Designing a minibinder against an Aquisalimonas receiver domain protein

The target is a response regulator receiver domain-containing protein from Aquisalimonas.

Target sequence: MASDRIEPVSIVVVDDAKFTLEMLRRVLETTGYTDIRIARSAAEALAMLGERQADILLADWLMPEMDGLGLTREVRAQDAGSGHRTSIILLSGKEEAGALTEAYASGVDHFVTKSPDSEALLEAVRVAVDRIGGSPK

Starting binder sequence: SRLEHLLELFKEMKEKAKGFGNPRIRRDRDRHVRAVQAAIDRLEAVLDQENDAIVERFRRIFDVLVAAYFRLQQRNAQ

Co-folded model of the target and the binder:
Amino acid sequence: MASDRIEPVSIVVVDDAKFTLEMLRRVLETTGYTDIRIARSAAEALAMLGERQADILLADWLMPEMDGLGLTREVRAQDAGSGHRTSIILLSGKEEAGALTEAYASGVDHFVTKSPDSEALLEAVRVAVDRIGGSPK
Amino acid sequence: SRLEHLLELFKEMKEKAKGFGNPRIRRDRDRHVRAVQAAIDRLEAVLDQENDAIVERFRRIFDVLVAAYFRLQQRNAQ
Repeated sequence: MASDRIEPVSIVVVDDAKFTLEMLRRVLETTGYTDIRIARSAAEALAMLGERQADILLADWLMPEMDGLGLTREVRAQDAGSGHRTSIILLSGKEEAGALTEAYASGVDHFVTKSPDSEALLEAVRVAVDRIGGSPK
Repeated sequence: SRLEHLLELFKEMKEKAKGFGNPRIRRDRDRHVRAVQAAIDRLEAVLDQENDAIVERFRRIFDVLVAAYFRLQQRNAQ
């Protein structure tokens, strides 16, 4: 180990729709992210995170059985046991004031409205990546 | 194959879009479902002729239809 190597940013993406996951994965890969895992459910995402932590979790808010807020609470519980803090970005169809308050109380770091362009998503990811280094820019 | 994968994604998008229940977007939803179905039909017609150009063509169509899906999804929530 002659150099200080930093592993690629690890991202887990969660959505119950395959076509959404395909689009999100492609956007992230085109930007240059190389460590991307995809999950079709919150339970699947939790299993993946239990096997190997992620730096960033991109989670759809509305999912069957366990939604994005439930997933957030479980990830925060896992993080507390390990000292790792996963950056959590929730994807929603529309922002609602009461829902945002509950989400931040649950430990969500960022919200992104699902939209036809990827600009807001990529900005939220970039901010999350910058925070892995411990200082805002 | 890559085309079979895309076909699966188009079919899923169609079924999810059919589930949008907001009456204000019904006409636009139905138009989108028909556009997705047309893409499915065209893709099935060339499924055994896969090459990079055909795959790229259907990826472009997929991107357009995903964008339309998200606009409908946002309006459906209103």

Every structure and every effect on binding described here is a computational prediction, not a measurement.

1. What does H5→F do in the binder's first helix? Predicted binding is stronger. Histidine hydrogen-bonds to target E22, whereas phenylalanine rests against it, and binder A77 gains a contact with target K94. Covering the glutamate's carbon chain may be worth more than the hydrogen bond. This variant becomes the running best.

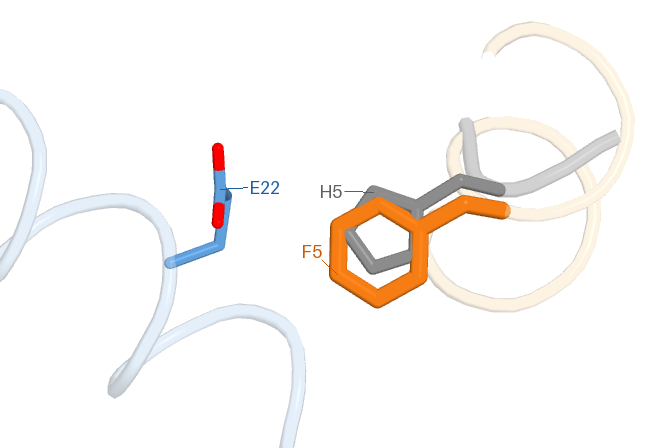
H5→F beside target E22, with the old side chain in gray, the new one in orange and target residues in blue. These views use one predicted model apiece and draw its polar contacts as dashes; the text goes by what most predictions agree on, which may be fewer bonds.

2. How does an added hydroxyl, F70→Y, fare in the third helix? The modelled interface deteriorates. Tyrosine keeps phenylalanine's contacts with target M23, K114 and S115 and hydrogen-bonds to target T20, but binder Q74 loses its hydrogen bond to the target's K114 backbone. Accommodating the hydroxyl seems to cost more than it returns, and F70 stays.

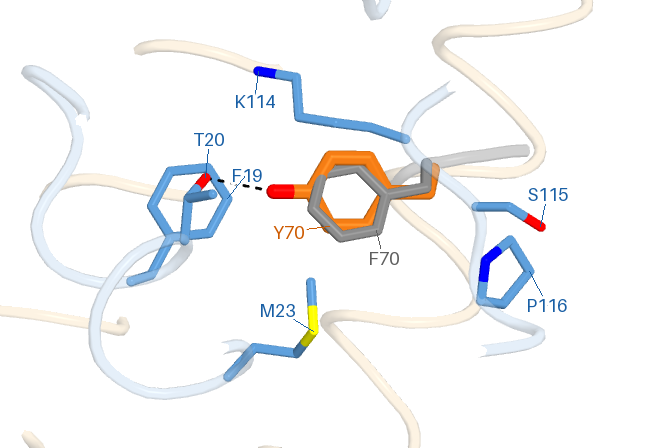
F70→Y among target F19, T20, M23, K114, S115 and P116.

3. What about R57→A, earlier in that helix? Predicted affinity is about the same. Neither side chain holds a lasting contact with the target, which probably explains why losing the charge matters so little. The change is not kept.

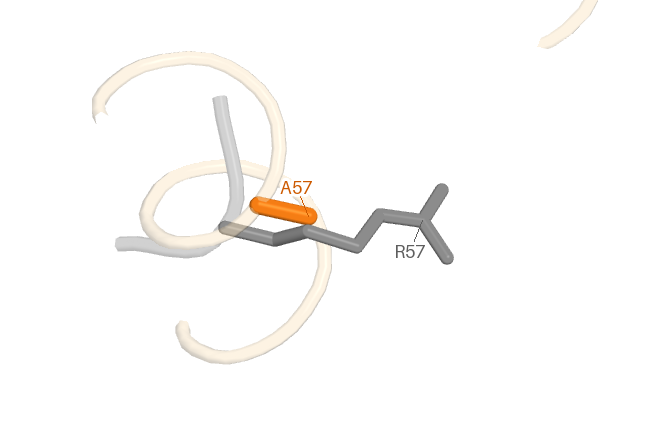
R57→A, with no target residue near enough to draw.

4. Does shortening a first-helix acid, E8→D, matter? Predicted binding hardly moves. Aspartate keeps the salt bridge to target K18 but gives up glutamate's packing against it, while binder E12 gains a salt bridge to target R40. These shifts may offset each other, and the running best retains E8.

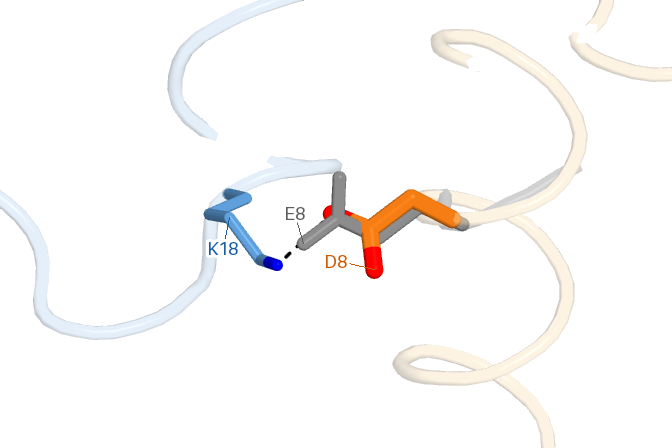
E8→D next to target K18.

5. What follows from V66→M in the third helix? Predicted affinity is far lower. Valine sits against target M23; with methionine, the binder cannot be placed reliably, so the new contacts are unknown. A longer side chain plausibly crowds a space suited to compact valine, which stays.

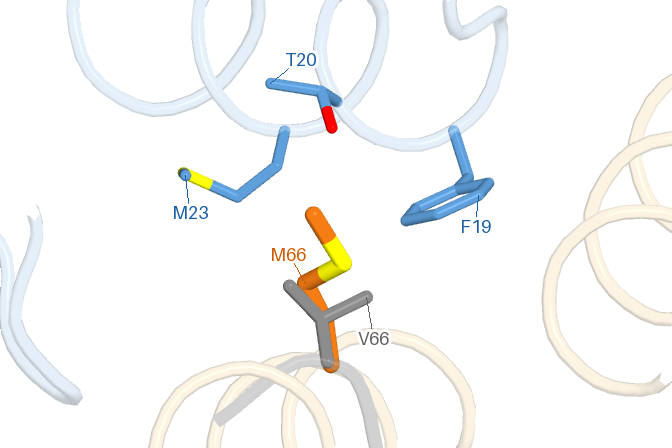
V66→M with target F19, T20 and M23.

6. And Y69→L, a turn further along? This variant underperforms badly in silico. Tyrosine lies against target F19, while the leucine variant yields no trustworthy bound arrangement. Leucine is hydrophobic too, so the ring's reach and flat face may be what counts. Y69 remains.

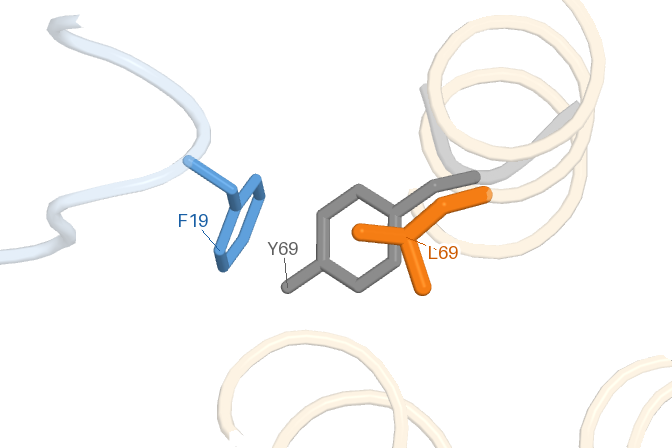
Y69→L beside target F19.

7. What happens when F62→H exchanges one third-helix ring for another? Predicted binding is weaker. Phenylalanine spans target F19, E22 and M23, but histidine reaches only F19. The smaller, more polar ring apparently covers this largely nonpolar patch less well, so F62 is retained.

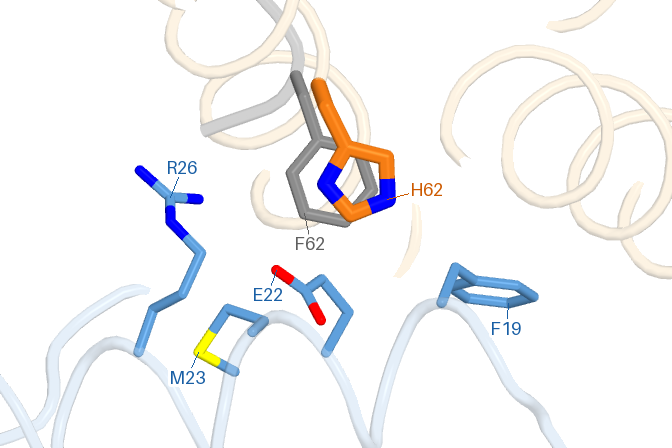
F62→H facing target F19, E22, M23 and R26.

8. How does the design respond to E12→Y in the first helix? The modelled interface deteriorates sharply. Glutamate nestles against target A17, K18 and F19 and hydrogen-bonds to the backbone of the last two; with tyrosine, the binding geometry is uncertain. A carboxylate suits the exposed backbone amides at the start of a target helix, a role a bulky ring probably cannot fill. E12 stays.

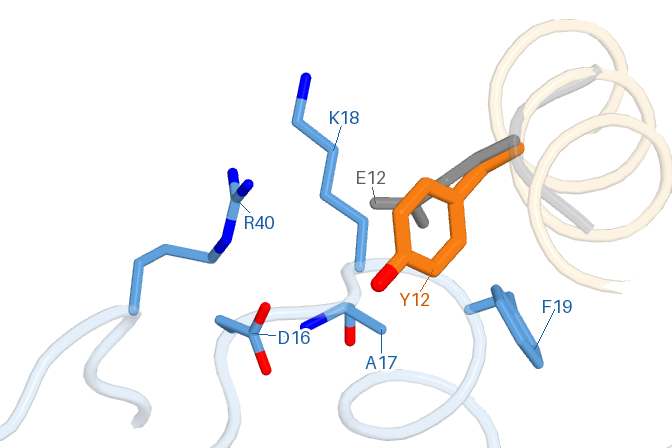
E12→Y laid onto the earlier design's pose, with target D16, A17, K18, F19 and R40.

9. What if F70→R puts a charge in the third helix? Predicted binding is much weaker. Arginine still touches target M23 and hydrogen-bonds to the target's S115 backbone, but loses the ring's packing against K114 and S115. Binder A67 and A77 also part from target P116 and K94, respectively. As with tyrosine, a new hydrogen bond seems poor compensation for added polarity, and F70 remains.

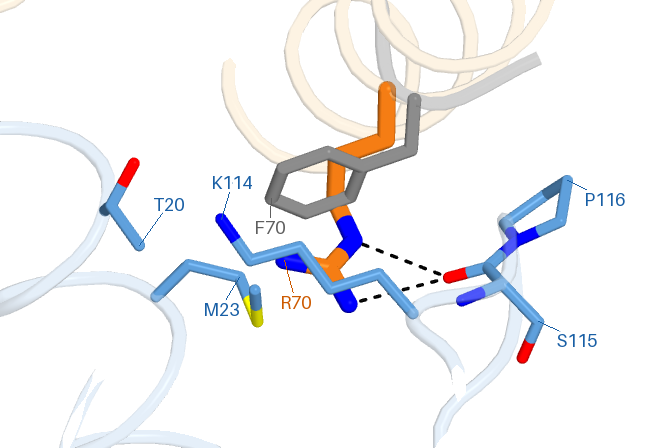
F70→R among target T20, M23, K114, S115 and P116.

10. What does a positive charge do in the first helix, through F5→K? It lowers predicted affinity. Phenylalanine leans on target E22, yet lysine, despite its complementary charge, makes no persistent target contact, and binder A77 loses target K94. A ring may settle here more readily than a flexible, well-solvated chain. F5 is kept.

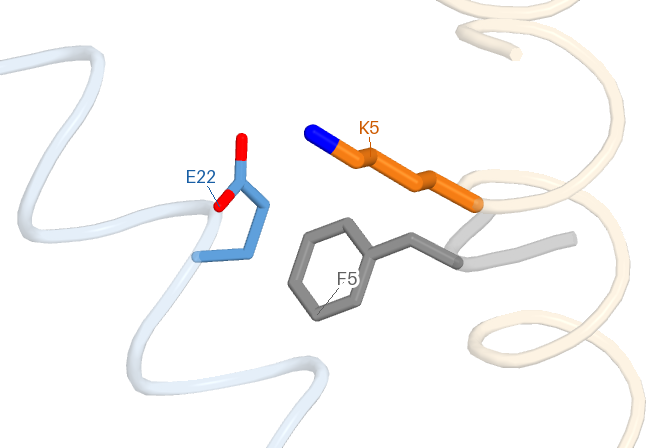
F5→K near target E22.

11. Where does R59→Y, in the third helix, lead? The modelled interface improves. Arginine lies against target R26, putting two positive charges together. Tyrosine keeps that contact and adds both packing and a hydrogen bond with target E22. Relief of repulsion and the new interactions may both contribute. This variant is now the running best.

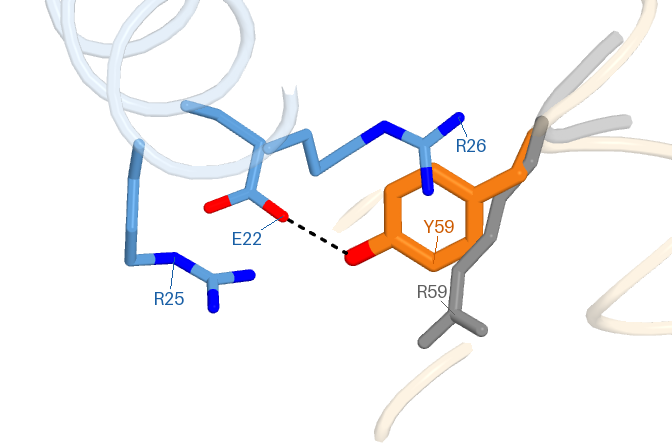
R59→Y with target E22, R25 and R26.

12. How does a small hydrophobic side chain compare there, with Y59→V? It underperforms in silico. Valine loses tyrosine's hydrogen bond and packing with target E22 and only grazes target R26. It appears too short to bridge them, suggesting that tyrosine offers more than neutrality. Y59 stays.

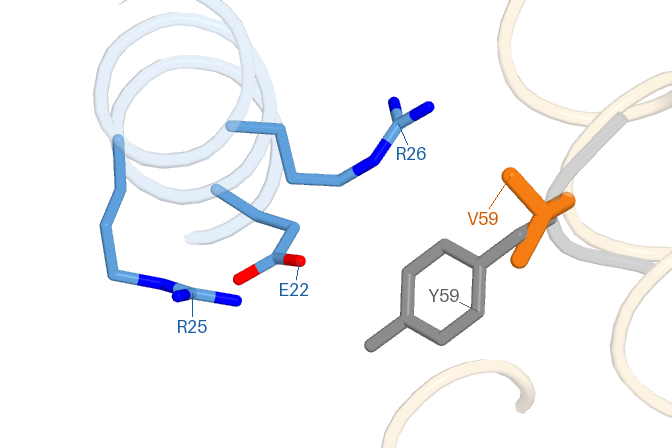
Y59→V with target E22, R25 and R26.

13. What comes of R71→W, late in the third helix? Predicted affinity is essentially unchanged. Both side chains rest on target P116, so this contact seems tolerant of different chemistry. Binder E8 and F70 gain packing with target K18 and K114, respectively, without evident benefit. The change is not carried forward.

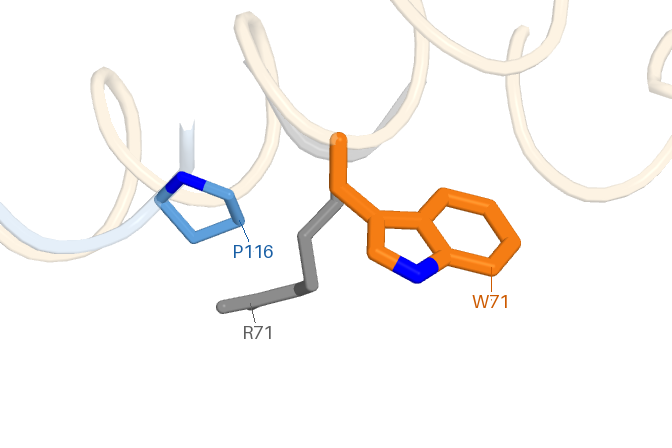
R71→W beside target P116.

14. And a larger ring, Y59→W? Predicted binding weakens. Tryptophan still meets target R26 but loses both interactions with target E22. Binder F62 also loses target E22, and binder K16 loses target A17. Aromatic bulk alone seems unable to replace tyrosine's shape and hydroxyl, so Y59 remains.

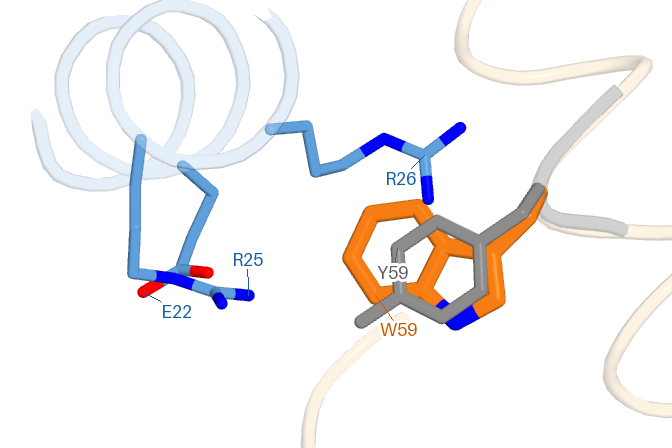
Y59→W with target E22, R25 and R26.

15. What is the effect of M13→Y in the first helix? Predicted affinity is much lower. Both residues touch target F19, so the contacts do not explain the drop. A rigid ring might fit poorly where methionine can bend. The running best keeps M13.

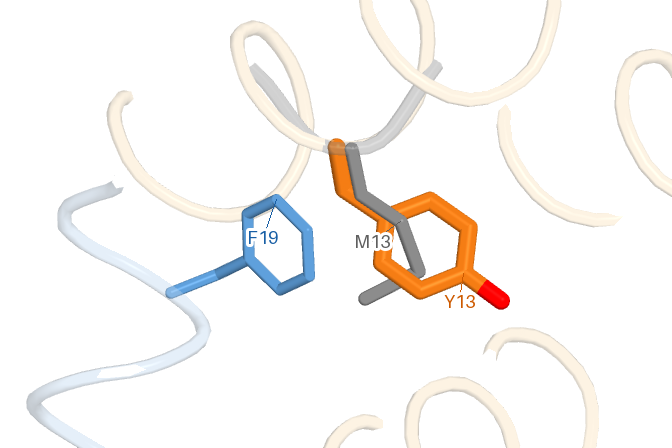
M13→Y next to target F19.

16. Does L43→V, in the second helix, make a difference? The variant performs about equally in silico. Neither leucine nor valine engages the target consistently, and the binder apparently tolerates the smaller side chain. L43 is retained.

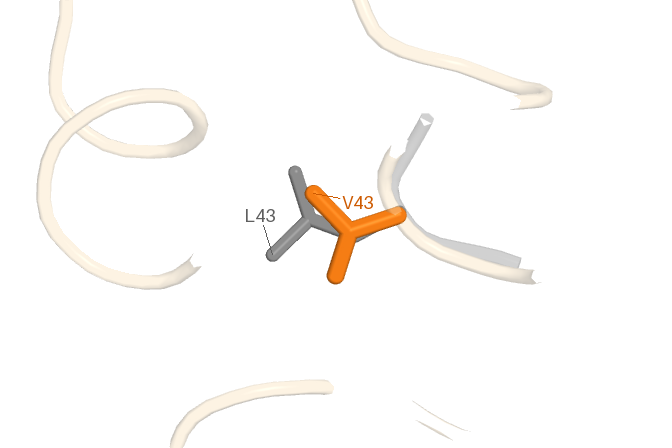
L43→V, with no target residue close enough to show.

The best design overall carries H5→F/R59→Y. Its predicted binding is far stronger than the starting design's, and its interface is modelled with confidence.

Final binder sequence: SRLEFLLELFKEMKEKAKGFGNPRIRRDRDRHVRAVQAAIDRLEAVLDQENDAIVERFYRIFDVLVAAYFRLQQRNAQ

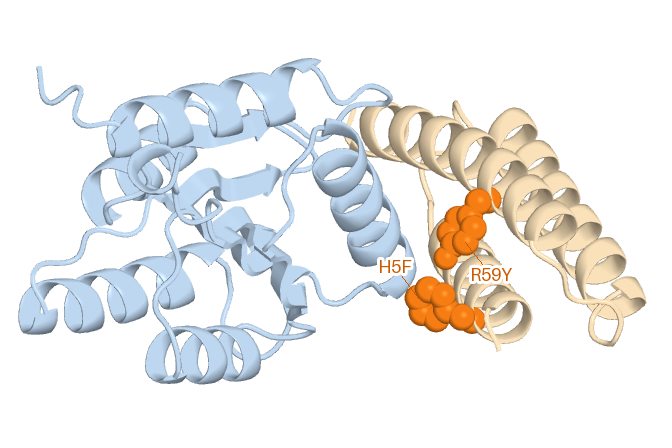
The whole final complex, with the target in pale blue, the binder in pale orange and side chains that differ from the start as orange spheres.

What, then, does this target want from a binder? The predictions favor a closely fitted, largely nonpolar surface around target F19 and M23, supplied by binder L9, M13, F62, V66, Y69 and F70. Among the side chains compared, they prefer methionine at 13, compact valine at 66, tyrosine at 69 and phenylalanine at 62 and 70.

Around that patch, they favor binder E12 hydrogen-bonding to the target backbone, F5 covering target E22, and Y59 bridging target E22 and R26. Binder E8, K16 and D63 form modelled salt bridges with target K18, D16 and R26, respectively, although no variant removes those charges to test their worth.

The predictions argue against extra bulk at binder positions 12, 13 and 66, more polar side chains at 62 and 70, loss of the ring at 69, and positive charge at 5 or 59. At 59, they also disfavor neutral side chains that miss target E22.